# Side-chain replacements in a minibinder against a PadR family regulator

The target is a PadR family transcriptional regulator from Deinococcus.

Target sequence, possibly a single domain: MNPLKSGTLDLALLAALQDQPRYGLDILRHVNERSGGLFDLREGSLYPALHRLVKAGWIESDWQPSDRGGAPRKVYQLTDDGREALHAKRQEWQTLRGALDALLIRALLRRTPTRRSA

Starting binder sequence: LEELRRRFRAGARFFARLFARLRREGREALRGSPEARARWREEREIGRFSWREFQYDYRVAIEEALEAEQ

Predicted structure:
Amino acid sequence: MNPLKSGTLDLALLAALQDQPRYGLDILRHVNERSGGLFDLREGSLYPALHRLVKAGWIESDWQPSDRGGAPRKVYQLTDDGREALHAKRQEWQTLRGALDALLIRALLRRTPTRRSA
Amino acid sequence: LEELRRRFRAGARFFARLFARLRREGREALRGSPEARARWREEREIGRFSWREFQYDYRVAIEEALEAEQ
């Protein structure tokens, strides 16, 4: 389990639904493909995370029988609250990324010659 | 709780029959042409059903029903 994933997993799942409703296994495939396998998302972590988002009111879901006789599927989609949450979480991510970049770039570009004060 | 269990069993029977049919069709595809095998694989890829997802939903529904009774 990659510990960087908890807050970013919610963002990734909401992002996977921003353009269209998706089935659970399609969300899993989409996230893993778009992240180049970084999330390494498995069903065991997927469904609890989706359930958290349903409980938060950010996504909604229902089991649908196949109209054409195939396997039944559970469709997930963003709610209006979910779109707002996606926007907020994207902003939080940008803030975190900026803070980390500032720290890491300074460490990488120079041996920190500035005096430390405590 | 008993009504939720009845509904789950009915749904599970429906899905079990559906997936027995799909498995039978898969065995027939394996005996068929390469094109028949390819179509069967595509159907399975397109089918987005997961027994794990269904079982997870059932467990959550039971847990929530028990919490509501307290």

The structures and binding effects described here may be plausible, but all are computed rather than measured.

## Step 1: A36E

Problem: Binder A36, in helix 2, makes no steady contact with the target. What does glutamate do here?

Solution: The variant scores below the starting design, which remains the running best, since only improvements are carried forward. No reliable binding pose emerges, and the contacts do not explain the loss.

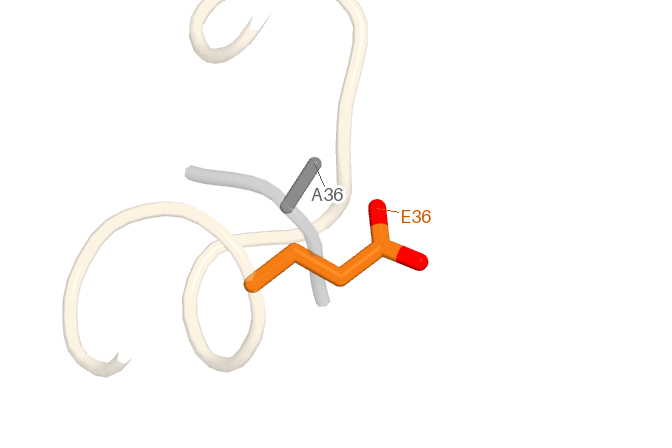
A36E, with the old side chain gray and the new one orange; target residues, blue in other close-ups, are too distant to be drawn. Each close-up shows one of several predicted models, with close polar atoms joined by dashes; the discussion ignores those that don't recur across predictions.

## Step 2: E45F

Problem: Binder E45, in helix 2, also lacks a steady target partner. How does phenylalanine fare?

Solution: Predicted affinity falls sharply, and the binder cannot be placed with confidence. Trading a charge for a bulky hydrophobic ring may not suit these surroundings.

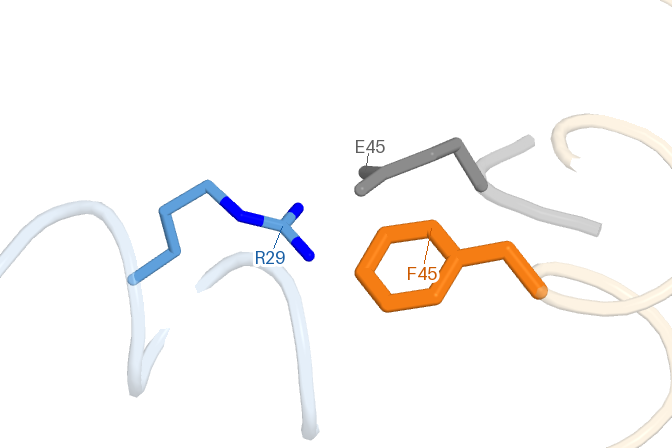
E45F, shown with target R29.

## Step 3: R21I+E53Y

Problem: Binder R21, in helix 1, hydrogen-bonds to the backbone of target loop residue G69. Binder E53, in helix 2, lies against target Y47, W63 and K74 and hydrogen-bonds to Y76. What follows from replacing both?

Solution: The pair scores far below the running best, with an uncertain pose. Isoleucine has no side-chain hydrogen-bond donor, and tyrosine is larger than glutamate and uncharged. Either could be responsible.

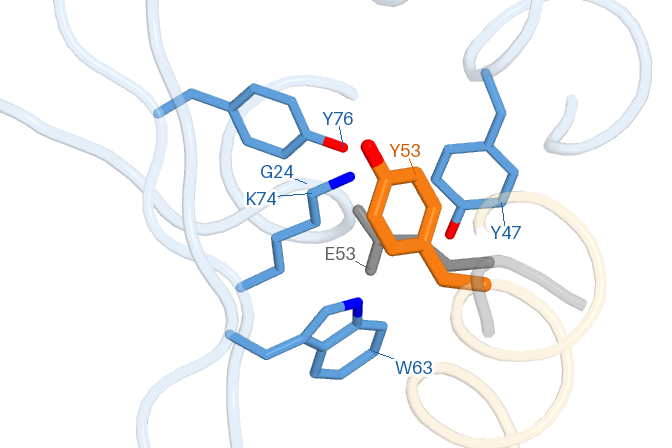
E53Y, with target Y47, W63, K74 and Y76.

## Step 4: F15I+E53D

Problem: Binder F15, in helix 1, rests on target P72, while binder E53 reaches target Y76. What do smaller side chains do at both sites?

Solution: They are predicted to be strongly deleterious, and no dependable pose is found. Isoleucine may cover the proline less well than a flat ring, or the shorter acid may fit poorly.

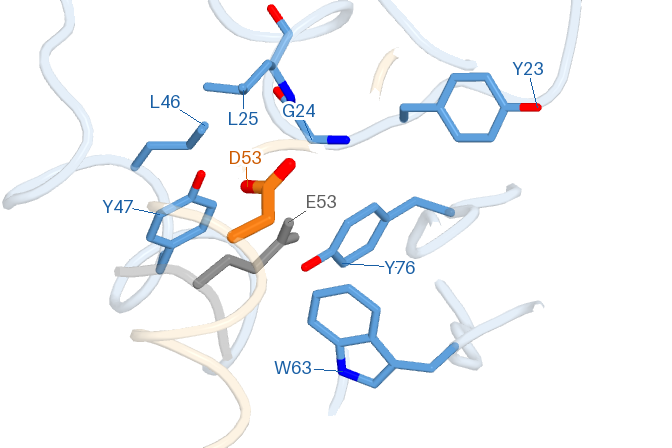
E53D, with target residues including Y47, W63 and Y76.

## Step 5: D57L

Problem: Binder D57, in helix 2, hydrogen-bonds to target W63 and forms a salt bridge with K74, both on target strands. How does leucine compare?

Solution: It scores far below aspartate, leaving the binding mode unresolved. The likely reason is that a hydrocarbon side chain can make neither polar interaction.

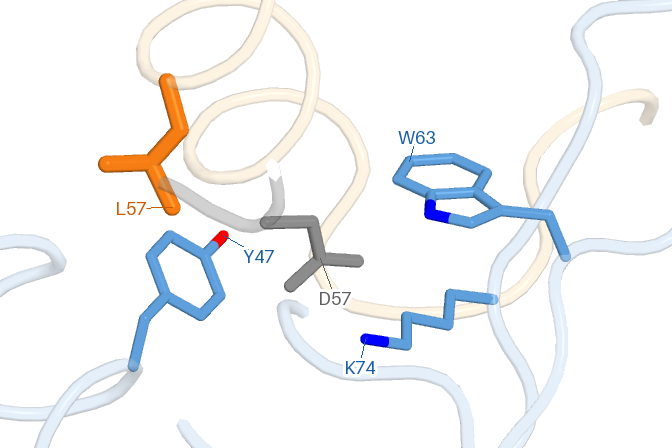
D57L, with target Y47, W63 and K74.

## Step 6: R21L+Y56Q

Problem: Binder R21 bonds to the target G69 backbone, and binder Y56, in helix 2, sits against the target's helical Y47, P48 and H51. What happens with leucine and glutamine?

Solution: Predicted affinity falls steeply, and no new contacts can be trusted. Losing the loop hydrogen bond, the aromatic packing or both could account for it.

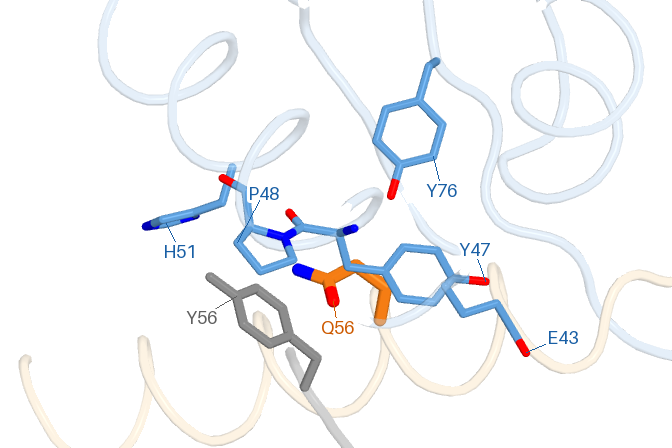
Y56Q, with target Y47, P48 and H51.

## Step 7: R21L+Y56L

Problem: Binder R21, the partner of target G69, again becomes leucine. What if binder Y56, against target Y47, P48 and H51, becomes leucine too?

Solution: This pair scores far below the running best and has no clear pose. Leucine may be a poor substitute for a ring, but the shared R21L could explain both this result and the previous one.

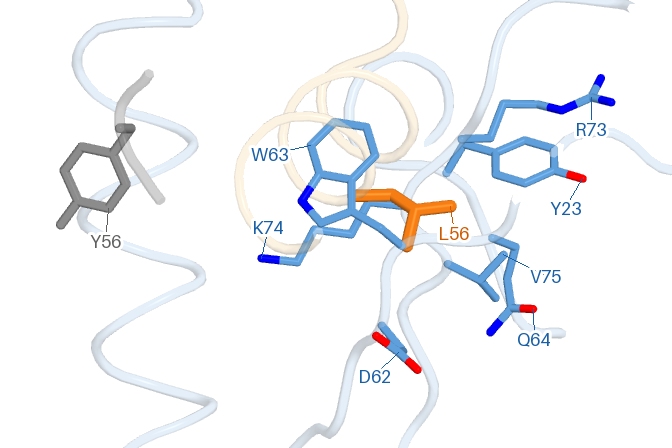
Y56L, with target residues including W63, R73 and K74.

## Step 8: E53K+Y56H

Problem: Binder E53 bonds to target Y76 and touches K74, while binder Y56 covers target P48 and its neighbors. How does a reversed charge combine with a smaller ring?

Solution: The combination is predicted to be highly deleterious, and its placement is uncertain. Repulsion between the new lysine and target K74 is plausible, though the histidine may contribute.

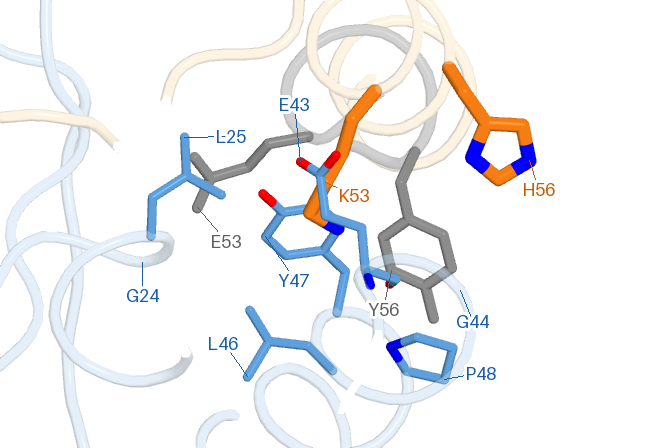
E53K+Y56H, with target residues including E43, Y47 and P48.

## Step 9: V60H

Problem: Binder V60, in helix 2, leans on target H51. What is the effect of histidine?

Solution: A large fall in predicted affinity follows, with no convincing pose. The spot beside target H51 may prefer a compact nonpolar group to a larger polar ring.

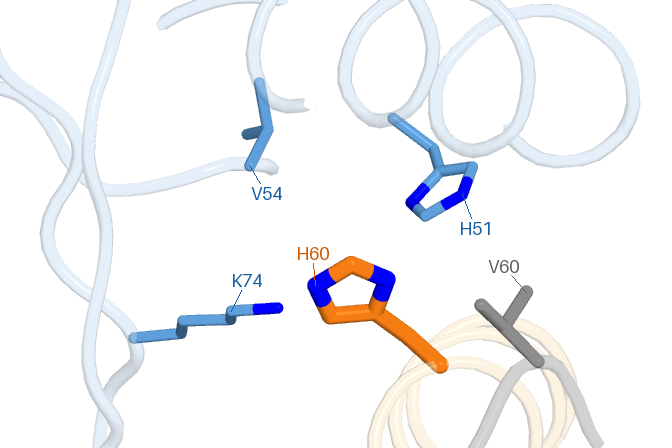
V60H, with target H51, V54 and K74.

## Step 10: I46Q

Problem: Binder I46, in helix 2, has no consistent target contact. Does glutamine change anything?

Solution: It scores below the running best, and the pose becomes doubtful. No lost contact accounts for this.

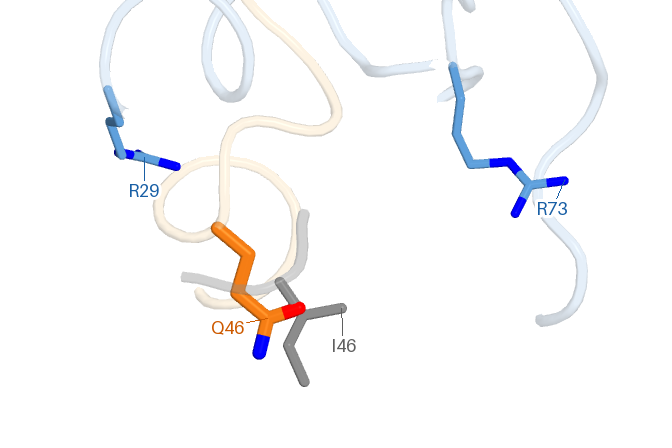
I46Q, with target R29 and R73.

## Step 11: F15Y+R52S

Problem: Binder F15 touches target P72, and binder R52, in helix 2, lies against target E43 in a salt bridge. How do tyrosine and serine fare?

Solution: Predicted affinity falls, without a reliable pose. Serine cannot keep the salt bridge, a possible cause, but the added hydroxyl at binder position 15 is not tested separately.

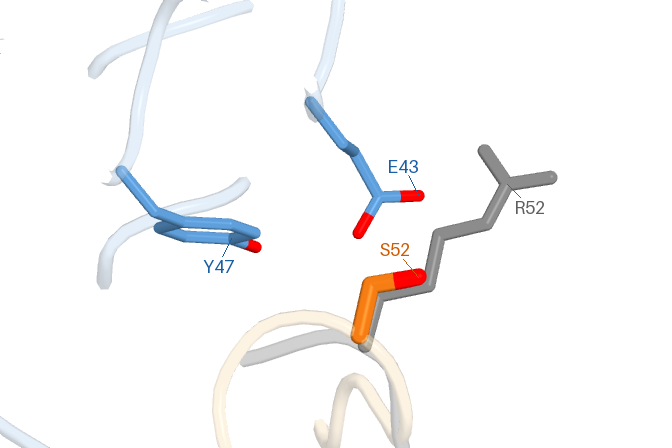
R52S, with target E43 and Y47.

## Step 12: D57I

Problem: Binder D57 makes polar contacts with target W63 and K74. What does isoleucine do in its place?

Solution: The variant scores far below the running best and cannot be positioned reliably. As with leucine, this suggests that the tryptophan NH and the lysine charge favor a carboxylate partner.

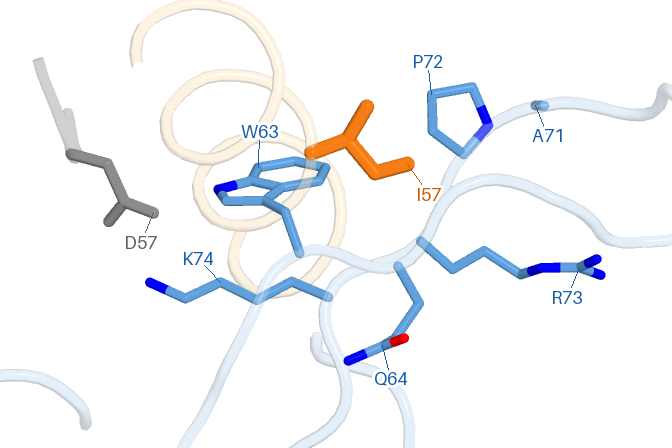
D57I, with target residues including W63 and K74.

## Step 13: S50N+Y56R

Problem: Binder S50, in helix 2, touches target L25 and hydrogen-bonds to target E43 and Y47. Binder Y56 meets target Y47, P48 and H51. What do asparagine and arginine bring?

Solution: They are predicted to be strongly deleterious, so the starting design is still the running best. With the pose unresolved, crowding at position 50 and lost ring packing at 56 are only possibilities.

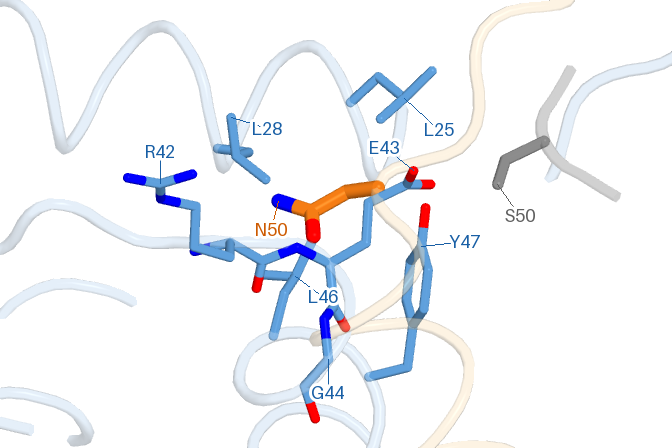
S50N, with target residues including L25, E43 and Y47.

## Step 14: F49V+Y56F

Problem: Binder F49, in helix 2, rests against target W63 and P72, and binder Y56 against target Y47, P48 and H51. What happens when the first shrinks and the second loses its hydroxyl?

Solution: Predicted affinity rises sharply, and this variant becomes the running best. The binder shifts, with V49 touching target L25 and F56 keeping the tyrosine's partners. Binder F14 now meets target P72, and binder I46 meets target R73, though binder E45 approaches the like-charged target E43. Binder F19 leaves target A71, and binder R48 loses target Y23 and its salt bridge to D26. A less polar ring may settle better against the target helix, but this step alone cannot separate the two replacements.

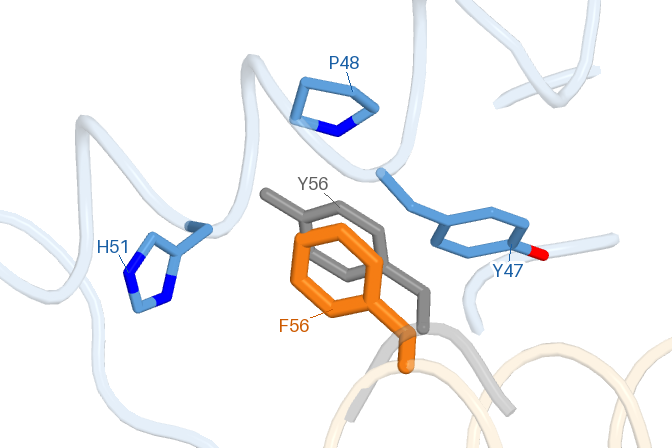
Y56F, with target Y47, P48 and H51.

## Step 15: E53N

Problem: In the new running best, binder E53 contacts target Y47 and W63 and hydrogen-bonds to Y76. How does asparagine compare?

Solution: It scores below glutamate and is dropped. Binder N53 touches target Y47, W63 and K74 but lacks the bond to Y76, while the binder V49 backbone gains one to target Y47. Glutamate's reach, its charge or both probably matter.

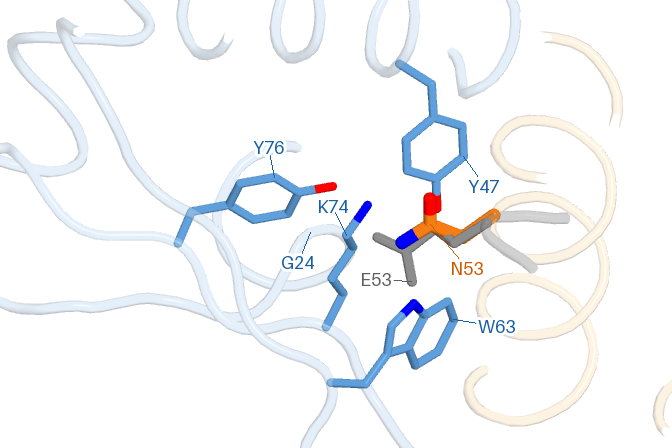
E53N, with target Y47, W63, K74 and Y76.

## Step 16: V49F

Problem: Binder V49 touches target L25. What does returning to phenylalanine do, with binder F56 in place?

Solution: The replacement is predicted to be beneficial and joins the running best. Instead of its original partners, binder F49 now nestles among target G24, L25, E43, L46 and Y47, and its backbone hydrogen-bonds to Y47. Binder E45 trades its closeness to target E43 for a salt bridge with target R29, while binder R48 loses a bridge to target E43. The larger ring probably fills this site between target helices more fully.

Only Y56F now differs from the start, so the gain in step 14 appears to have come despite the valine.

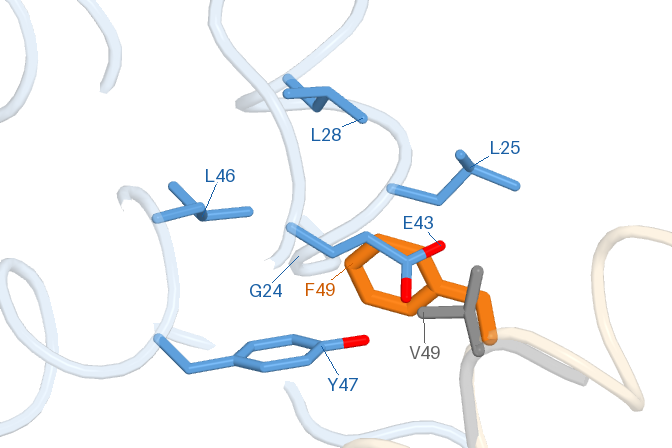
V49F, with target G24, L25, L28, E43, L46 and Y47.

## Step 17: R52S+E53D

Problem: Binder R52 lies along target Y47 and forms a salt bridge with E43. Binder E53 contacts target Y47, W63 and Y76. What if both are shortened?

Solution: The pair scores far below the running best. Binder S52 still touches target Y47 and hydrogen-bonds to E43, while binder D53 keeps glutamate's contacts, including the Y76 bond, and adds target K74. The salt bridge from position 52 is gone, as is one between binder E64 and target K55. These losses may outweigh gains such as a bridge from binder R48 to target E43, but neither replacement can be singled out.

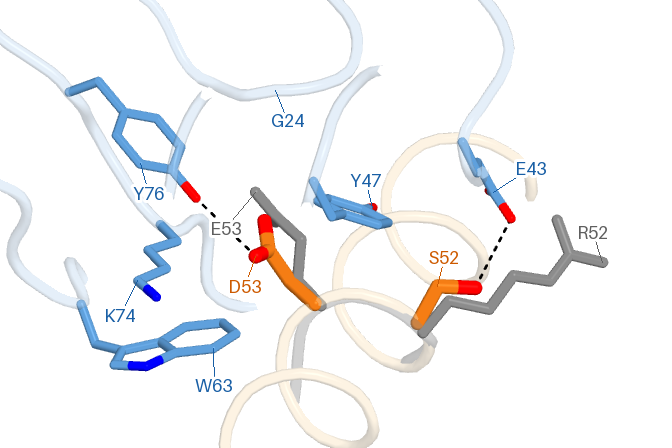
R52S+E53D, with target E43, Y47, W63, K74 and Y76.

## Step 18: F14L+F54Q

Problem: Binder F14, in helix 1, touches target P72, and binder F54, in helix 2, touches target W63. What comes of removing both rings?

Solution: The pair is predicted to be about neutral and is not kept. Both new side chains retain those partners, although binder S50 loses touch with target W63. Neither contact seems to require an aromatic ring.

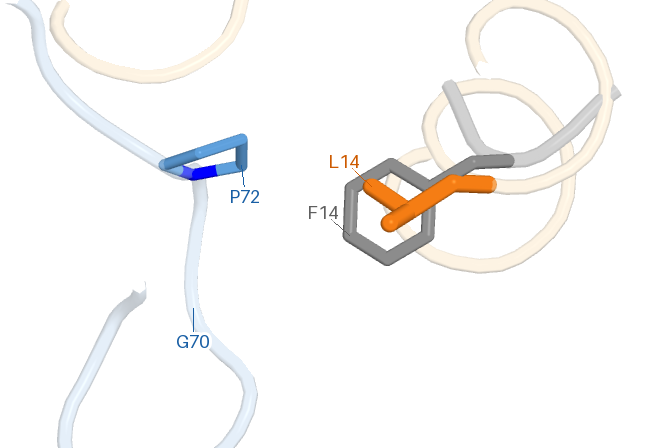
F14L, with target G70 and P72.

## Step 19: R21E

Problem: Binder R21 hydrogen-bonds to the target G69 backbone. What does the opposite charge do?

Solution: Predicted affinity falls steeply, and the running best stands. Binder E21 finds no steady partner, and the binder moves. Its F14 and F15 leave target P72, its L18 exchanges target G70 for P72, its L22 meets target A71, and its own E43 pairs with target R73. Glutamate cannot donate a hydrogen bond to a backbone carbonyl, so arginine probably helps hold helix 1 in register with the loop.

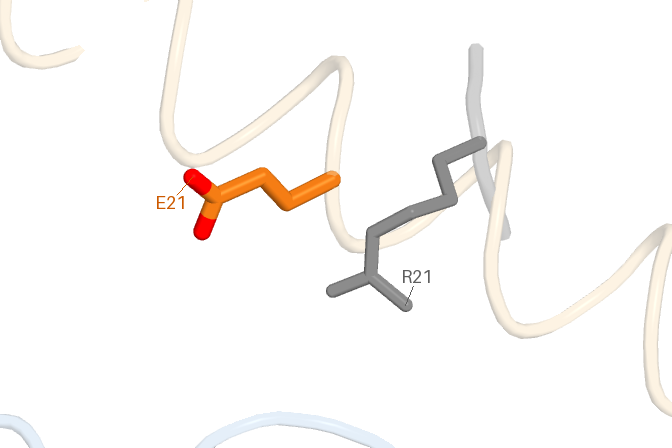
R21E, with no target residue near enough to be drawn.

## The final design and what the target favors

The best design overall comes from step 16. It differs from the start only by Y56F and scores far above it, with a confidently predicted interface.

Final binder sequence: LEELRRRFRAGARFFARLFARLRREGREALRGSPEARARWREEREIGRFSWREFQFDYRVAIEEALEAEQ

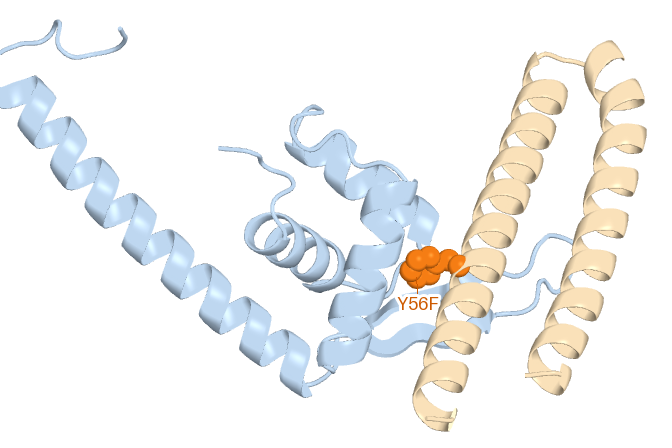
The whole final complex, with the target pale blue, the binder pale orange and the Y56F side chain as orange spheres.

The predictions favor phenylalanine at two positions in binder helix 2: over tyrosine at 56, against target Y47, P48 and H51, and over valine at 49, against the patch around target L25 and L46. They also favor acids facing the target strands, with binder E53 bonding to target Y76 and binder D57 to target W63 and K74. Compact V60 suits target H51, and binder R52 appears useful opposite target E43, though it is replaced only in pairs. In helix 1, binder R21 is favored at the target G69 backbone, while binder F14, F15 and L18 cover the loop from target G70 to P72.

Binder positions 14 and 54 tolerate leucine and glutamine together. The predictions disfavor an acid at 21, asparagine at 53, aliphatic side chains at 57 and histidine at 60. They also disfavor A36E, E45F and I46Q in the starting design, so a position without a steady target contact is not necessarily free to change.